# Editing a nanobody against RNA 2',3'-cyclic phosphodiesterase

The target is an RNA 2',3'-cyclic phosphodiesterase from Bacillales. The site spans strands and loops, mixing aromatic side chains with many arginines and a stretch of glycine and proline.

Target sequence: MISPEKATETPSNAQTSSEMYRLFVGIQLPPDIQRELEKWKGSLQKVLPFQKWTHPQDVHVTLSFLGDASAETANALAIELRQLAAATLPLTLHAEGLGVFGPPAAPSILWAGVAGDLDALAALQREVAGACARHGFPAEARAYRPHLTLARRYRTAAGPFSRAALAVGAPSGGWPVWRVEDIVLYRSHLGRQPAYEPLGVFPFREK

Starting nanobody: QVQLVESGGGLVQPGRSLRLSCAASGYDVYQYSMAWYRQAPGKQRELVASIYWDGDIDYADSVKGRFTISRDNGKNTVYLQMNSLKPEDTAVYYCNVGEPFYWGQGTQVTVSS

Modelled complex:
Amino acid sequence: MISPEKATETPSNAQTSSEMYRLFVGIQLPPDIQRELEKWKGSLQKVLPFQKWTHPQDVHVTLSFLGDASAETANALAIELRQLAAATLPLTLHAEGLGVFGPPAAPSILWAGVAGDLDALAALQREVAGACARHGFPAEARAYRPHLTLARRYRTAAGPFSRAALAVGAPSGGWPVWRVEDIVLYRSHLGRQPAYEPLGVFPFREK
Amino acid sequence: QVQLVESGGGLVQPGRSLRLSCAASGYDVYQYSMAWYRQAPGKQRELVASIYWDGDIDYADSVKGRFTISRDNGKNTVYLQMNSLKPEDTAVYYCNVGEPFYWGQGTQVTVSS
Repeated sequence: MISPEKATETPSNAQTSSEMYRLFVGIQLPPDIQRELEKWKGSLQKVLPFQKWTHPQDVHVTLSFLGDASAETANALAIELRQLAAATLPLTLHAEGLGVFGPPAAPSILWAGVAGDLDALAALQREVAGACARHGFPAEARAYRPHLTLARRYRTAAGPFSRAALAVGAPSGGWPVWRVEDIVLYRSHLGRQPAYEPLGVFPFREK
Repeated sequence: QVQLVESGGGLVQPGRSLRLSCAASGYDVYQYSMAWYRQAPGKQRELVASIYWDGDIDYADSVKGRFTISRDNGKNTVYLQMNSLKPEDTAVYYCNVGEPFYWGQGTQVTVSS
């Protein structure tokens, strides 16, 4: 809470020392890819009864999580991310395939796979994770598995989940392909759609 | 290697409260999505509450307003505060992480007069 006279109704100020931002670093999708994915999600929703579908502006490839961070930490990290991005060449990715995480009969996450320049993506991810670790957010020990989260919480009222439902196929125009030319530091906002605010967009090196 | 250890279950009277804990090791609860499930005898395991990596939370309709999921990143622990307990809340409660996929061993909650 901020000062006692403002404890109940005061608008938050990002500069207060007690406020924490829920942060992560990721790869955004260009608007045309967002539109292609939104059309495809319409087809998926007909056969995959998940409860909460990711807003098209929130679909991303995660590089690293920071969790809760102060504004000071976010600013310091942004400086390092800009330098890291300026040394990075663009890469090309595409969506490929569908999968789930969570209990087999009631998955918690529906995702699209990611393919393309995967060695370059993994190298980028290691650099970003290193930057986050230097700012107090240790790198995860498990192997990086890039994906695009499409939906959360399978609705079991439609019966138990079957993996056969994932055979809906590619979008009618093919798997979306895009060029990655930046990384983004995101702030997550509870109860808002879109939930993820880009705090900084860090362009890659042109070549 | 991920390990999930639940605690805090027990026998309580209707209307009372319990707090379940799920201590994680080999897994940073802070960076992942965690959930509580429960299974009553003869029934399928059902979702009770989820807390996602970005802080978003889901509750089953039957527990909304009575149960609260939270996490303490410093203790690497996820909690389920269960208030206004009812006999139909009787079940084994399991902590879950969805990727990599693991269940805890479960803790029994019994609500009975």

Numbering is sequential along each chain, not by an antibody scheme. All structures and effects on binding are computed, and none has been tested experimentally. Each trial edits the template, the best binder so far.

## Trial 1

Binder Y52 rests against target I109 and R152, while binder D56 forms salt bridges with target K52 and R152. What do Y52D and D56A do together?

Predicted binding is far weaker, with no reliable pose. Losing the ring, the salt bridges or both could be responsible.

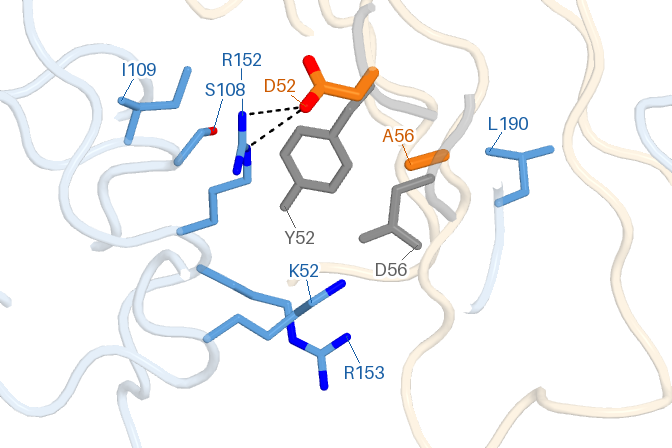
Y52D and D56A near target K52, I109 and R152, with old side chains gray, new ones orange and target residues blue. In every panel, a dashed line is a polar contact in that particular model; some don't hold up in repeat predictions, and the text doesn't count them.

## Trial 2

What if D56Q alone replaces the acid that pairs with target K52 and R152?

The predicted effect is strongly negative, and the binder's placement becomes uncertain. Glutamine is polar but neutral, so the charge probably matters.

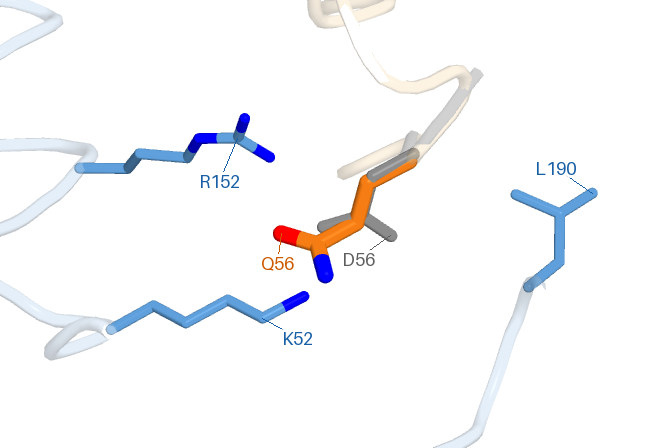
D56Q, overlaid on the template's pose, near target K52 and R152.

## Trial 3

D56S changes the same acid, and Y59F changes a residue whose backbone hydrogen-bonds to target R153. How does the pair fare?

It is predicted to weaken binding greatly, leaving no dependable pose. Lost charge is again a plausible cause, though neither edit is isolated.

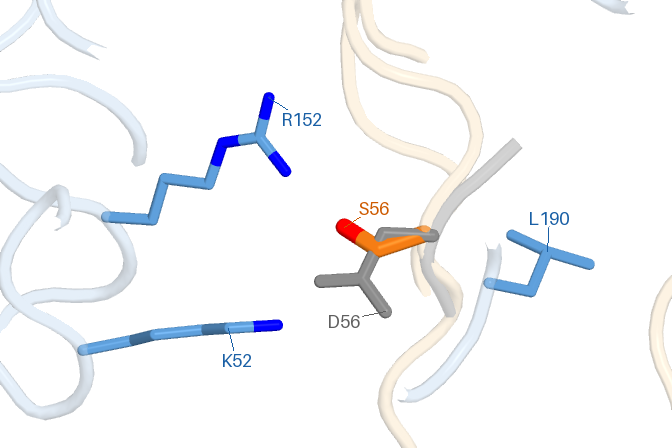
D56S, overlaid on the template's pose, near target K52 and R152.

## Trial 4

Binder W53 nestles among target F24, H60, F65 and Y196, while binder E99 contacts target F101 and R142. What follows from W53F with E99L?

Predicted binding is much weaker, and no convincing pose emerges. A smaller ring may underfill the aromatic pocket, but losing the acid could also contribute.

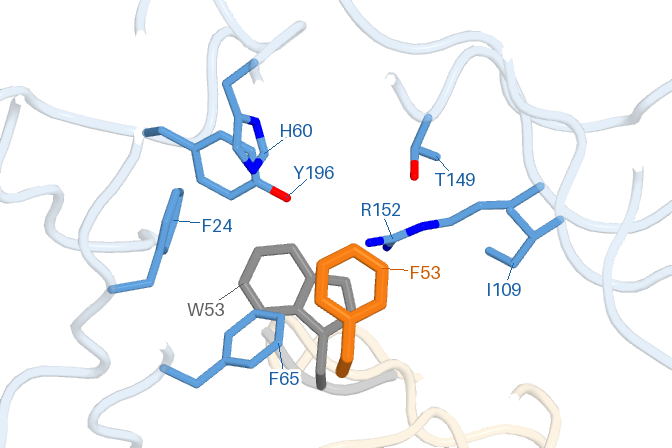
W53F, overlaid on the template's pose, among target F24, H60, F65 and Y196.

## Trial 5

Binder Y32 lies against target E140 and R142 and hydrogen-bonds to both. What does Y32E do?

It is predicted to strengthen binding and joins the template. Binder E32 hydrogen-bonds to target H147 and touches target F101 and I109, while binder Y52 gains a bond to the backbone of target S108. An acid may suit this generally basic site.

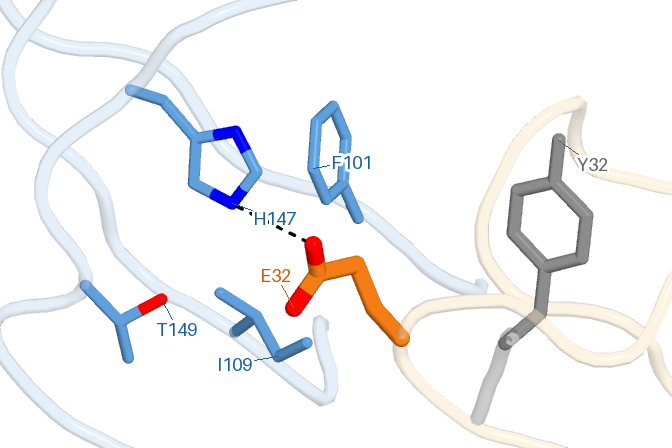
Y32E near target F101, I109 and H147, with the old binder overlaid on the new pose.

## Trial 6

Binder G98 shares a backbone hydrogen bond with target G102. What happens when G98T adds a side chain?

Predicted binding is essentially unchanged, so the template keeps glycine. Threonine preserves the bond and touches target F101 and I109, but binder E32 loses those contacts, suggesting an even trade.

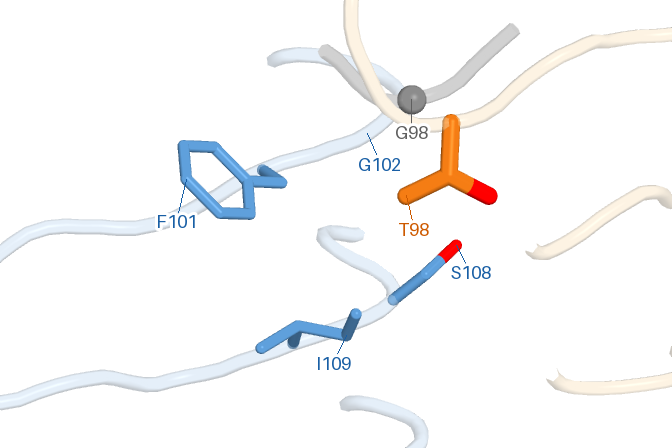
G98T beside target F101, G102, S108 and I109.

## Trial 7

Binder D28 sits near the like-charged target E140. Binder E99 touches target F101 and now forms a salt bridge with target R145. How do D28R and E99Y fare?

The predicted effect is strongly negative. In a shifted pose, R28 reaches target G136 and P138, and Y99 meets target G102 and P103. The lost salt bridge may outweigh these contacts, although the edits cannot be separated.

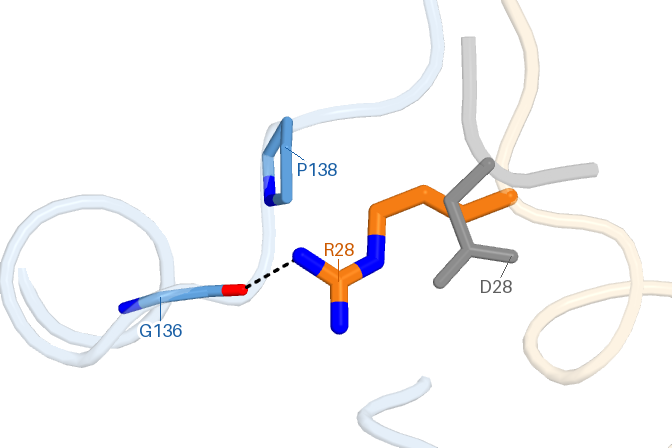
D28R near target G136 and P138, with the old binder overlaid on the new pose.

## Trial 8

In the template, binder Y30 leans on target F65. What does Y30N do?

Predicted binding is far weaker. The binder adopts a different pose, with N30 against target L190, which suggests that the ring helps position CDR1.

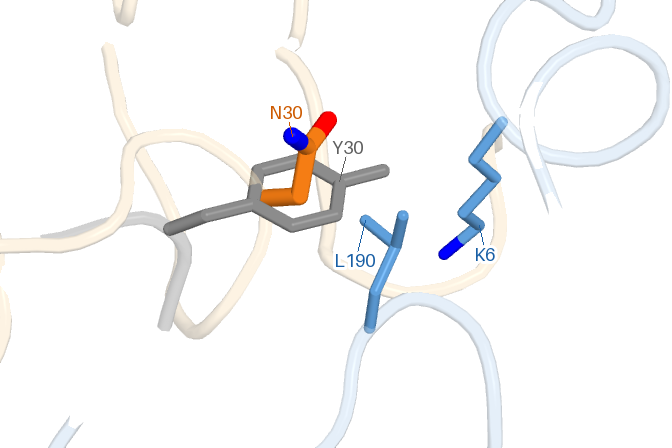
Y30N near target K6 and L190, with the old binder overlaid on the new pose.

## Trial 9

D28T removes the acid near target E140, and F101Y adds a hydroxyl to the binder ring covering target G102, P103 and P104. What is the result?

Predicted binding is stronger, and both edits enter the template. T28 hydrogen-bonds to target E140 through backbone and side chain, while Y101 keeps the ring's contacts. Relief of charge repulsion is plausible, but neither edit is tested alone.

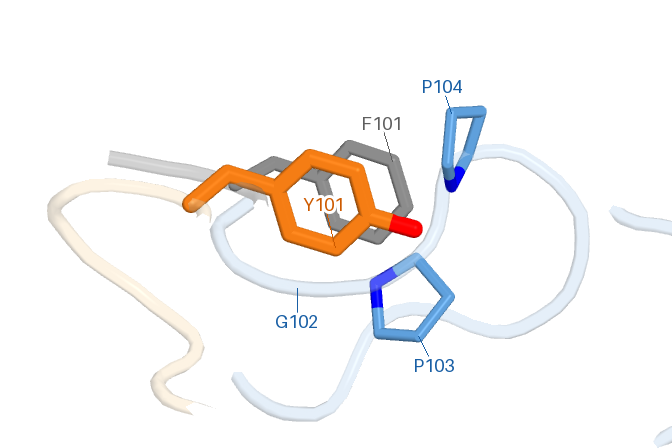
Binder F101Y against target G102, P103 and P104.

## Trial 10

Binder E99 touches target F101 and pairs with target R145. How does E99M fare?

It is predicted to weaken binding sharply. The pose shifts, M99 meets target S108, and binder T28 loses its bonds to target E140. Methionine has similar reach but no charge, pointing to a role for the salt bridge.

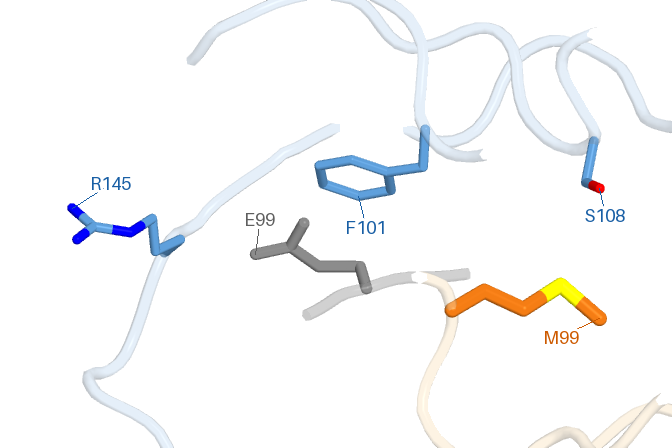
E99M near target F101, S108 and R145.

## Trial 11

What happens when G98Y puts a ring where the binder's backbone bonds to target G102?

The predicted effect is strongly negative. Y98 touches target G102, S108 and I109 and hydrogen-bonds to that serine, but the backbone bond disappears and binder E32 loses packing. The space seems to accommodate threonine better than a bulky ring.

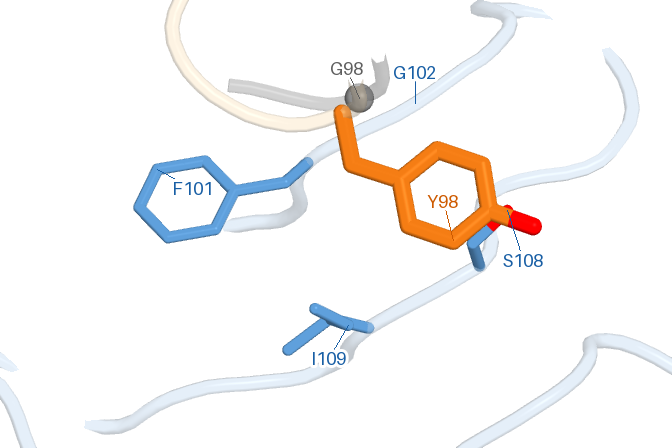
G98Y beside target F101, G102, S108 and I109.

## Trial 12

Binder Y30 now lies along target F65, L66 and G67, and the backbone of binder Y59 bonds to target R153. What do Y30I and Y59F do?

Predicted binding is weaker. F59 keeps the backbone bond, whereas I30 reaches only target G67. Reduced packing is the likelier cause, though Y59F cannot be excluded.

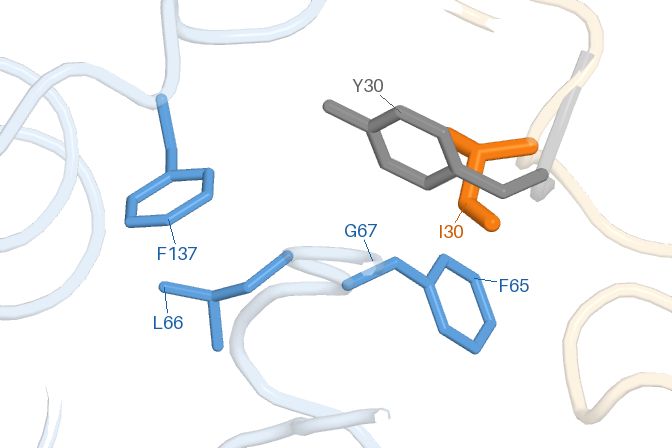
Y30I near target F65, L66, G67 and F137.

## Trial 13

Binder Y101 covers target G102, P103 and P104. What follows from Y101D?

The edit is predicted to weaken binding greatly, and D101 makes no lasting contact. Prolines stack well against aromatic rings, a surface that a small acid probably cannot replace.

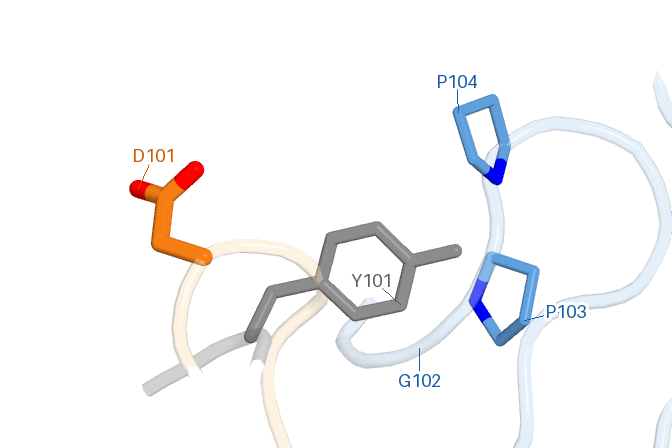
Y101D near target G102, P103 and P104.

## Trial 14

Binder D54 forms a salt bridge with target R152 and hydrogen-bonds to target R22 and Y196. Binder G98 bonds to target G102. How do D54G and G98D fare?

Predicted binding is much weaker. The pose shifts, G54 has no stable contact, and D98 only grazes target S108 and I109. Both positions lose interactions, so either edit could be responsible.

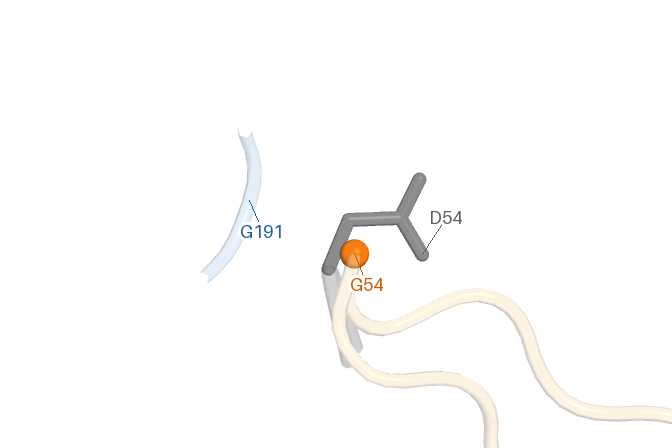
D54G near target G191, with the old binder overlaid on the new pose.

## Trial 15

Binder S33 hydrogen-bonds to target S108, as the backbone of binder Y59 does to target R153. What do S33L and Y59V do?

Their predicted effect is strongly negative. L33 rests on target S108 and I109, while V59 scarcely reaches target R153. The added packing apparently cannot offset the lost hydrogen bonds, though each edit's share is unknown.

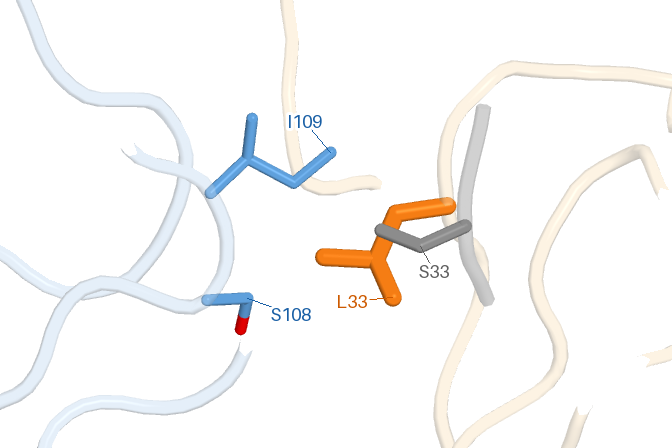
S33L beside target S108 and I109.

## Trial 16

Binder Q31 sits against target F65 and E140. What does Q31D do?

It is predicted to weaken binding. In a different pose, D31 touches target R22 and hydrogen-bonds to target S188. Repulsion from target E140 may disfavor the earlier arrangement.

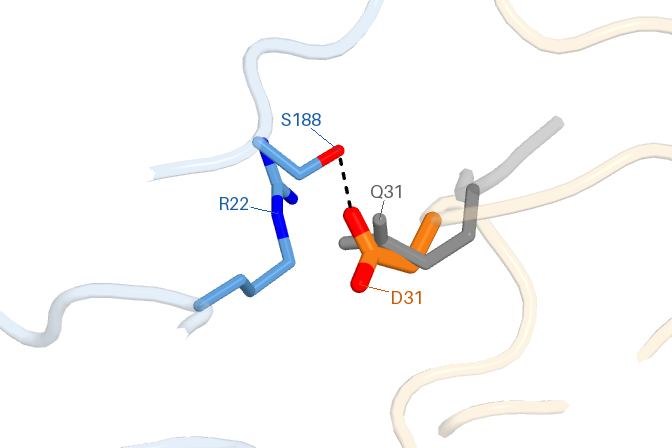
Q31D near target R22 and S188, with the old binder overlaid on the new pose.

## Trial 17

Binder D58 forms a salt bridge with target K52 and touches target R153. How does D58Q fare?

Predicted binding is far weaker. Q58 still touches target R153, but the salt bridge is gone, and binder L47 and Y59 lose their contacts with that arginine. The charge probably steadies this region.

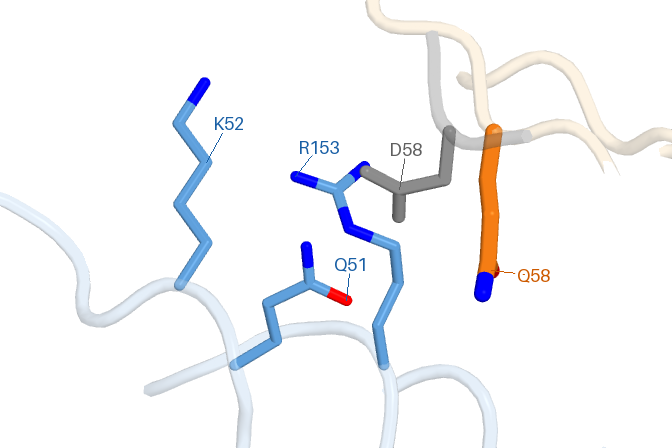
D58Q near target Q51, K52 and R153.

## Trial 18

What happens when E99R reverses the charge of the binder residue that touches target F101 and pairs with target R145?

The predicted effect is strongly negative. R99 still touches target F101, but loses the salt bridge and sits against the positive target R142. Like the methionine result, this suggests a need for an acid.

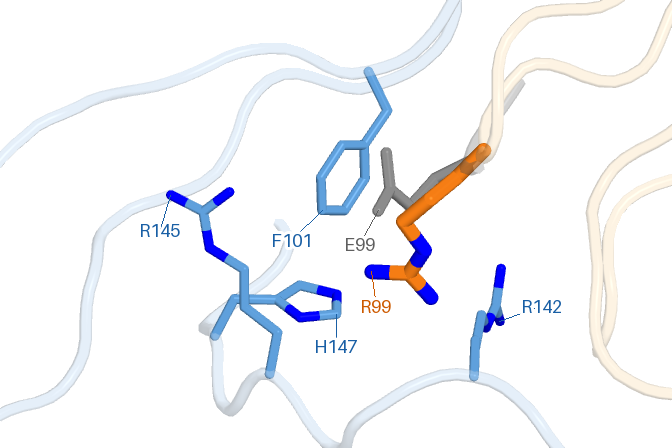
E99R near target F101, R142, R145 and H147.

## What this target wants from a binder

The best design is the template from trial 9, carrying D28T, Y32E and F101Y. Its predicted binding is far stronger than the starting nanobody's, and its interface is modeled with confidence.

Final sequence: QVQLVESGGGLVQPGRSLRLSCAASGYTVYQESMAWYRQAPGKQRELVASIYWDGDIDYADSVKGRFTISRDNGKNTVYLQMNSLKPEDTAVYYCNVGEPYYWGQGTQVTVSS

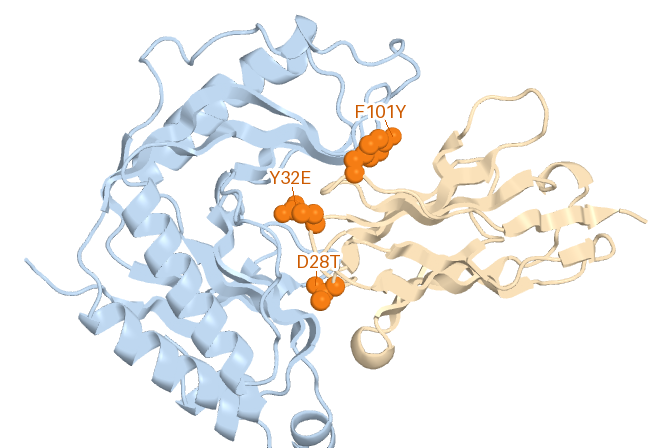
The final complex, with the target pale blue, the binder pale orange and side chains that differ from the start as orange spheres.

The predictions favor binder acids facing the target's positive charges: D56 with target K52 and R152, D58 with target K52, and E99 with target R145. Binder D54 probably serves similarly at target R152, though it is never edited alone. Glutamate is also preferred to tyrosine at binder position 32, beside target H147.

Aromatic rings supply much of the modeled packing. These are binder Y30 along target F65 to G67, binder Y101 over the target's prolines and, on less direct evidence, binder W53 in the aromatic pocket. Small residues that preserve hydrogen bonds appear to suit binder positions 33 and 98, and neutral polar ones suit binder positions 28 and 31.

The predictions argue against neutralizing or reversing the paired acids, removing the packing rings, putting a bulky ring at binder position 98, or placing an acid at binder position 31, next to target E140.